# Substitutions in a minibinder against a DUF1858 domain-containing protein

The target is a DUF1858 domain-containing protein from a Candidatus Woesearchaeota archaeon.

Target sequence: MKAIRKDMMIGEAISVNPAVADVLLDRGIHCIGCGGMTFETLEQGLKAHGVRGGQIDKIVEEINKPKALVITTSAEDIISGMMKKKNYKYLRLEEKDKKIKLVLEGKKKKNDKEIKEKGIKVIFDKKYAKKFKNIMIDYSAGAGGFTIK

Starting binder: SRERLVRILFEIFREFQRRAEEYLEKNPEKVPEFFEDENMLKVFDWYKIQRLRERGFSEEEIREAEEVQIENLEELRRLGREFERRVRRRLRR

Predicted structure:
């Protein structure tokens, strides 16, 4: 996965790593009324909201750190809505045809490992623990729906 | 209505192209990166959501606009390729 840089425009940074949008929201950087922010650099946008240069560098460093599993806010919104509507308790990761598939389920299986990301209980057969590392689950209309990176 | 959202989607896409082109004129070295791997449409996705919020659309309407975008993705890709060709020609990139 390509590393983000503070001199990237915000729209590109979000495209490269959708967790950027989560970081902006967590820091109170509201995108309401900010369509123009798309074309500002990440550094410019953070500075405009009172984030100091040393903090900007730490934010970029944190975003670029490998993580075991990320569910972006956009994916979480869709997944949690589907889970509530149909009363599923778990999001299962499966491998089928060399691709990772998302499956909603109500019960764990004997060999499942469970992790929690953004309040979603994610399960998978523990034999996949090393294979399902550094996964990002995102939802983007521009990408045609769910993506797994 | 869904017809209205389709019209608004393409209106915002045209707006996005103008603003993106302004950015790329000032940052011509960024042109390859901007269009690579459908990055342009992913950037548009974020832009569209912000613009819909700015115009007072509800989150439910924004979700419907997401569905409309997916339904029209082939046409957006076609227009996006035309946009890319024009920009690369004009900026010699």
């Amino acid at each position: 996965m390509k590393a983000i840089r503070k001199d990237m425009m915000i729209g590109e940074a979000i495209s490269v790593n959708p967790a950027v949008a989560d970081v902006l929201l967590d820091r109170g950087i509201h995108c309401i009324g900010c369509g123009g922010m798309t074309f500002e650099t990440l550094e410019q946008g953070l500075k405009a909201h009172g984030v100091r240069g040393g903090q900007i560098d730490k934010i970029v460093e944190e975003i670029n750190k490998p993580k075991a599993l990320v569910i972006t806010t956009s994916a979480e919104d869709i997944i949690s809505g589907m889970m509530k509507k149909k009363n599923y308790k778990y999001l299962r990761l499966e491998e089928k045809d060399k691709k990772i598939k998302l499956v909603l389920e109500g019960k764990k299986k004997k060999n499942d490992k469970e992790i929690k990301e953004k309040g979603i209980k994610v399960i998978f057969d523990k034999k996949y623990a090393k294979k399902f590392k550094n996964i990002m689950i995102d939802y983007s209309a521009g990408a045609g729906g769910f993506t797994i990176k | 209505s869904r017809e209205r959202l389709v019209r608004i989607l393409f209106e915002i896409f045209r707006e996005f192209q103008r603003r993106a082109e302004e950015y790329l004129e000032k940052n011509p070295e960024k042109v390859p990166e901007f269009f690579e791997d459908e990055n342009m449409l992913k950037v548009f996705d974020w832009y569209k959501i912000q613009r819909l919020r700015e115009r007072g659309f509800s989150e439910e309407e924004i979700r419907e606009a997401e569905e409309v975008q997916i339904e029209n993705l082939e046409e957006l890709r076609r227009l996006g390729r035309e946009f890319e060709r024009r920009v690369r020609r004009r900026l010699r990139r």

All structures and binding effects described here are computed rather than measured.

1. The first design makes the substitution F16E in helix 1 of the binder, where the phenylalanine rests against target F39. It is predicted to bind much more weakly than the starting sequence, which remains the reference for comparison. No reliable placement emerges for the glutamate, so its contacts are unknown. A charged carboxylate is probably a poor partner for the target's aromatic ring.

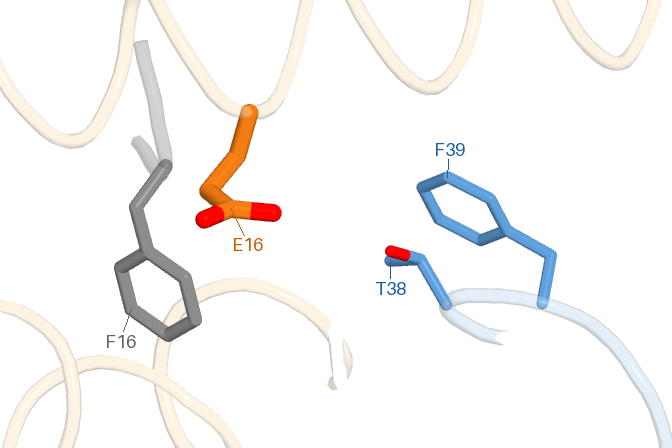
F16E near target T38 and F39, with the old side chain in gray, the new one in orange and target residues in blue. Throughout, dashed lines are the polar contacts of just the one model drawn; the description keeps to bonds found in a majority of the models.

2. N39S shortens a polar side chain in binder helix 3 that hydrogen-bonds to target S15. The substitution is predicted to be tolerated, with no clear gain, and is not kept. Serine also bonds to S15, which suggests that a hydroxyl can stand in for the amide.

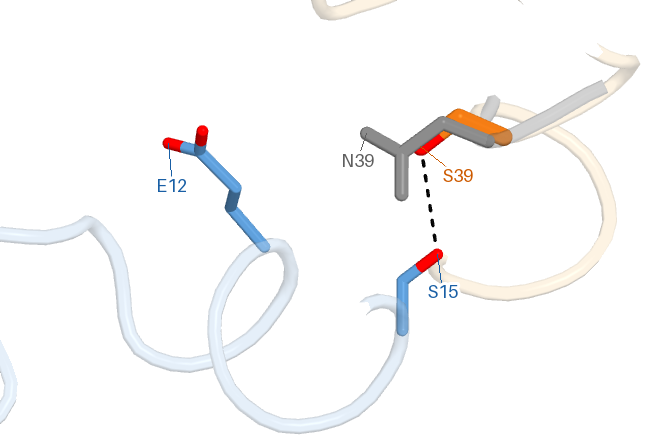
N39S beside target E12 and S15.

3. E59R reverses a charge in binder helix 4, where the glutamate has no lasting contact with the target. This design is predicted to bind much more tightly and becomes the reference. The arginine forms a salt bridge with target D77, the likely source of the gain. Helix 3 also engages more closely: binder W46 now touches target L24 and hydrogen-bonds to the backbone of target G36, which binder Q50 contacts as well.

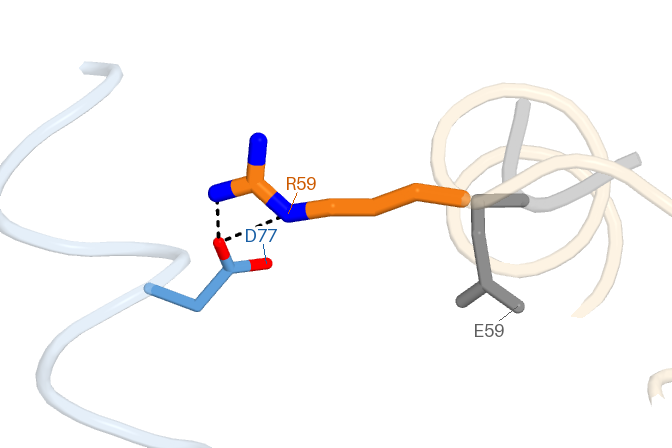
E59R with target D77.

4. On the E59R background, Q50L replaces a helix 3 glutamine that lies against target G35 and G36. The calculation strongly disfavors it. Leucine keeps only the G35 contact, and binder W46 loses both target L24 and its hydrogen bond to G36. A branched, nonpolar side chain may fit poorly against the exposed backbone of this glycine-rich loop, disturbing the nearby tryptophan.

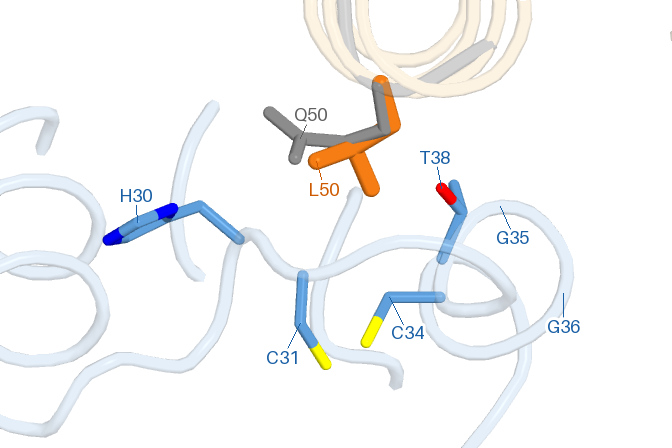
Q50L among target H30, C31, C34, G35, G36 and T38.

5. I70V trims a helix 4 isoleucine that touches target Y139, A141 and G144. Predicted binding is essentially unchanged, and the reference stands. Valine still meets A141 and G144 but no longer reaches Y139, while binder D45 loses its hydrogen bond to the A141 backbone. Those lost contacts seem to matter little.

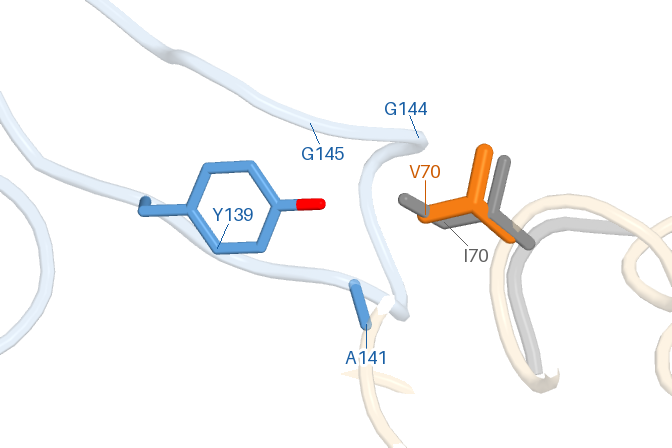
I70V with target Y139, A141, G144 and G145.

6. R59Q puts a neutral amide in place of the helix 4 arginine paired with target D77. This is predicted to weaken binding, so arginine stays. Glutamine finds no stable partner, binder R63 leaves target I78, and the W46 hydrogen bond and Q50 contact with target G36 disappear. With both glutamate and glutamine behind arginine, the benefit probably depends on adding a positive charge, beyond just removing a negative one.

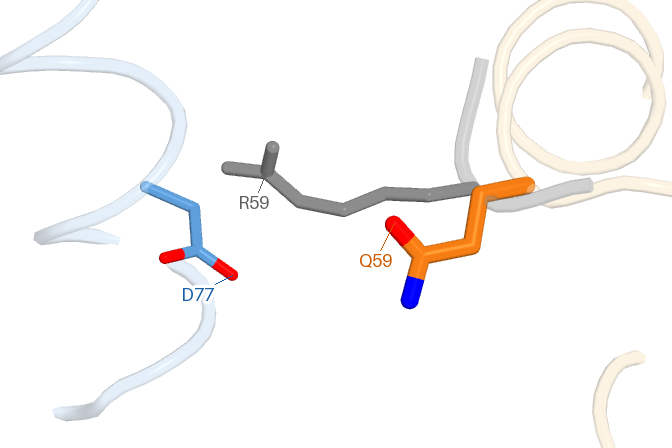
R59Q with target D77.

7. K42R exchanges one basic residue for another in helix 3, where the lysine only grazes target S15, S140 and A143. The substitution is predicted to be advantageous, making K42R/E59R the reference. Arginine hydrogen-bonds to S15, and binder E54 gains a contact with target I32. The longer side chain and its broad guanidinium group plausibly reach the serine more easily than lysine does.

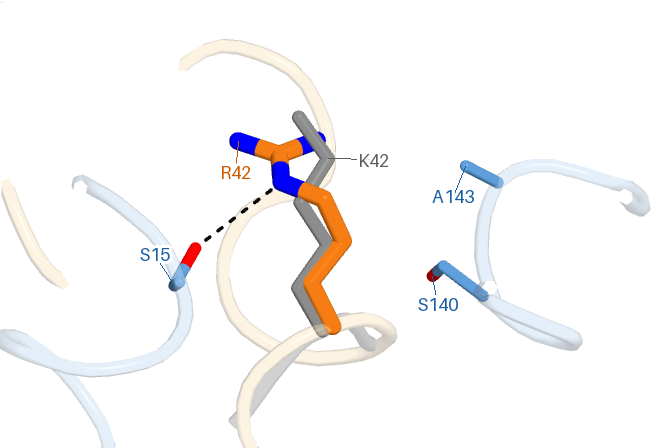
K42R near target S15, S140 and A143.

8. L41I moves the branch point of a helix 3 side chain that sits against target G142. Much weaker binding is predicted, and leucine is retained. Isoleucine still touches G142, but binder W46 loses target L24 and L25 and its hydrogen bond to target G36. Branching next to the backbone may shift the helix enough to unseat the tryptophan.

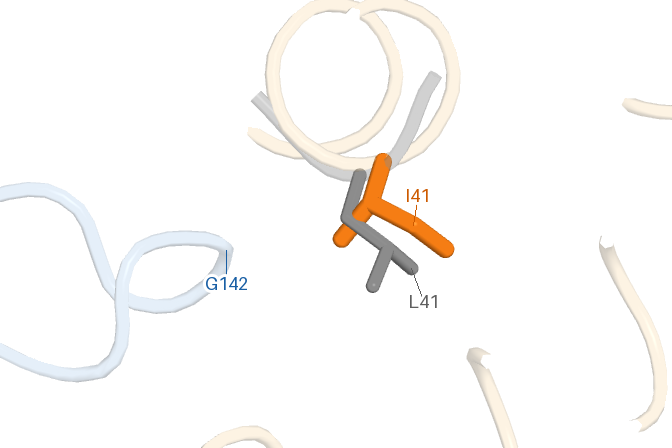
L41I beside target G142.

9. I70L swaps the helix 4 isoleucine, which in this reference contacts target A141 and G144, for its isomer. The calculation neither favors nor disfavors it, and the reference is unchanged. Leucine makes the same contacts. Together with the valine design, this suggests that the site accepts aliphatic side chains of several shapes.

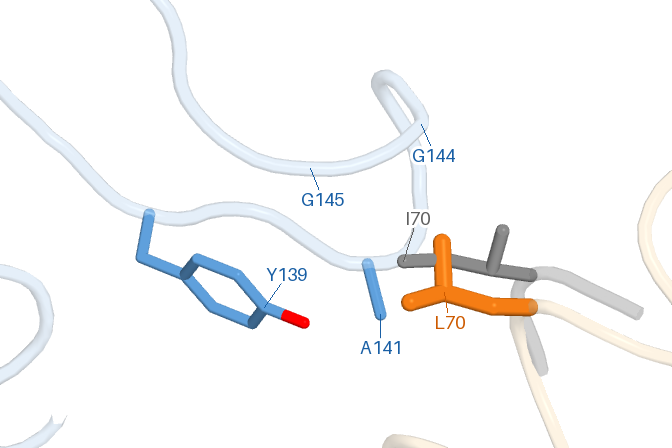
I70L with target Y139, A141, G144 and G145.

10. Q69E turns an amide into an acid in helix 4, where the glutamine leans on target A141. It is predicted to be highly damaging and is dropped. Glutamate keeps that contact. Elsewhere, binder E33 gains a salt bridge to target R5 and binder Q50 a hydrogen bond to the target G33 backbone. However, binder R19 and R42 lose their bonds to target C34 and S15, and W46 loses target L24. The cost of partly burying a charge may be responsible, though the local contacts do not explain the result.

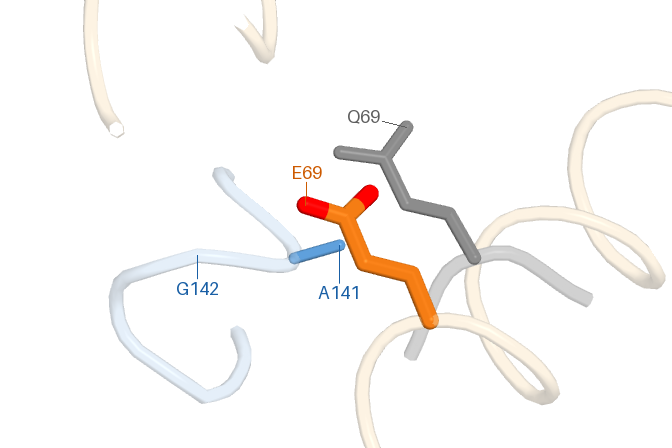
Q69E beside target A141 and G142.

11. V43L enlarges a helix 3 valine nestled against target M9 and G11. The design is predicted to bind far more weakly than the reference. Leucine keeps both partners and adds target T38 and F39, yet binder W46 loses its hydrogen bond to target G36 and binder D45 its close fit against target S140. Binder R42 also comes near the positive charge of target K149. The extra bulk probably pushes the surfaces out of register, so touching more residues need not help.

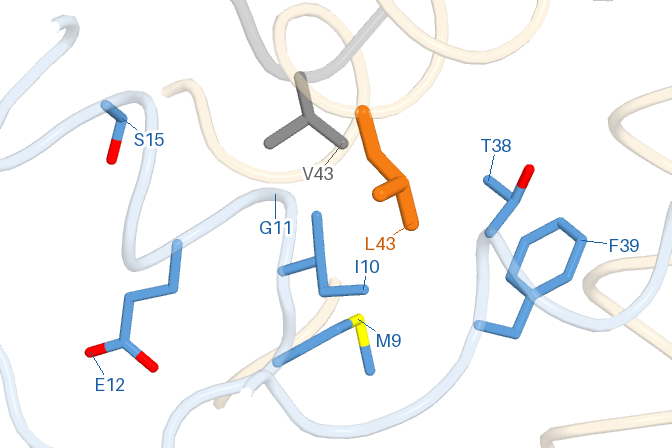
V43L among target M9, I10, G11, E12, S15, T38 and F39.

12. R19L replaces a helix 1 arginine that lies along target F39 and hydrogen-bonds to the backbone of target C34. It is predicted to weaken binding greatly and is not kept. Leucine preserves the F39 contact but cannot make the bond, and binder W46 loses its hold on target L25 and G36. Arginine appears to serve two roles, covering the ring with its stem and securing the loop with its tip.

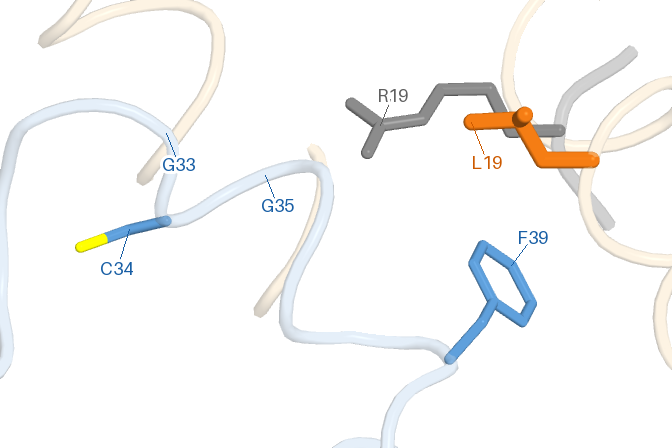
R19L with target G33, C34, G35 and F39.

13. Y47S removes a helix 3 aromatic ring that covers target G35, T38 and F39. This design is strongly disfavored by the calculation. Serine only brushes T38, binder V43 loses target M9, and the hydrogen bond from binder R19 moves from target C34 to G35. Binder F34 picks up a contact with F39, but that apparently cannot make up for the missing ring.

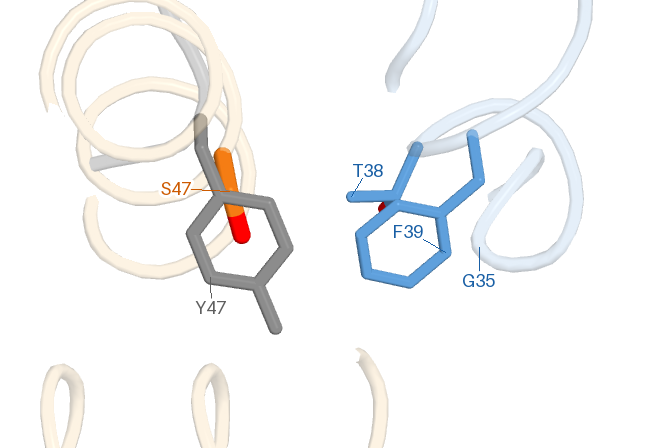
Y47S with target G35, T38 and F39.

14. R63M alters a helix 4 arginine that forms a salt bridge with target D77 and rests on target I78. A large loss of binding is predicted, so the reference holds. Methionine keeps the I78 contact without the salt bridge. Among other shifts, binder R19 loses its bond to target C34 and W46 loses target L24. As at position 59, positive charge near D77 seems important.

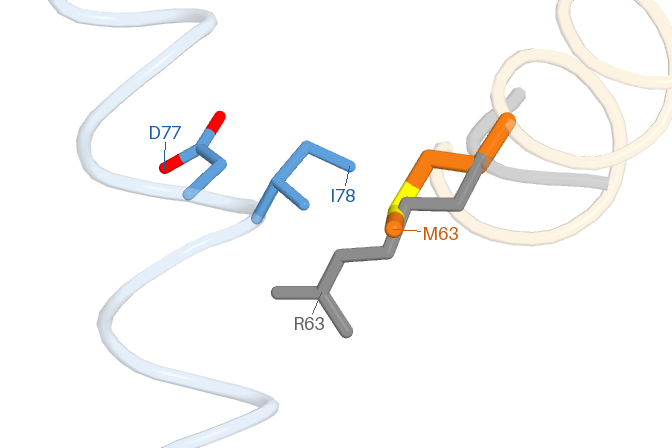
R63M beside target D77 and I78.

15. F16R returns to the helix 1 phenylalanine against target F39, this time with a positive charge. The substitution is predicted to be severely damaging and is discarded. Arginine hardly reaches F39, and binder R19 loses its bond to target C34. Binder R42 trades its hydrogen bond to target S15 for a salt bridge with target D138. Since either charge fares poorly at position 16, the site likely needs a nonpolar surface.

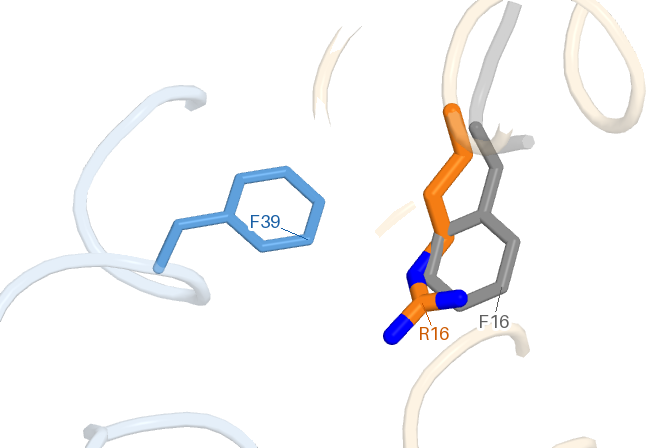
F16R with target F39.

The best design overall is K42R/E59R, which is predicted to bind much more tightly than the starting binder.

Final sequence: SRERLVRILFEIFREFQRRAEEYLEKNPEKVPEFFEDENMLRVFDWYKIQRLRERGFSREEIREAEEVQIENLEELRRLGREFERRVRRRLRR

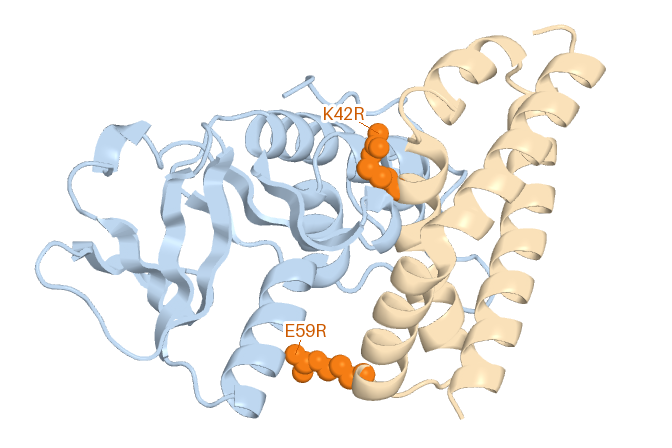
The final complex, with the target in pale blue, the binder in pale orange and the side chains from K42R/E59R as orange spheres.

Against this target, the predictions favor arginines at binder positions 59 and 63, facing target D77, and at 42, reaching target S15. Around target F39 they favor aromatic rings at binder positions 16 and 47, along with R19, which also bonds to the target's loop backbone. Binder W46 appears to be a central anchor, lying among target I10, I14, A21, L24 and L25 and bonding to G36. It is never substituted, but many disfavored designs loosen its contacts.

Near that tryptophan, the predictions prefer leucine at 41, a compact valine at 43 and a polar glutamine at 50. There is more freedom at binder position 39, which accepts serine, and at 70, which accepts valine or leucine. They argue against charge at 16, an acid at 69, extra bulk at 43, a small residue at 47, and giving up the polar ends of R19, Q50 or R63 for nonpolar side chains.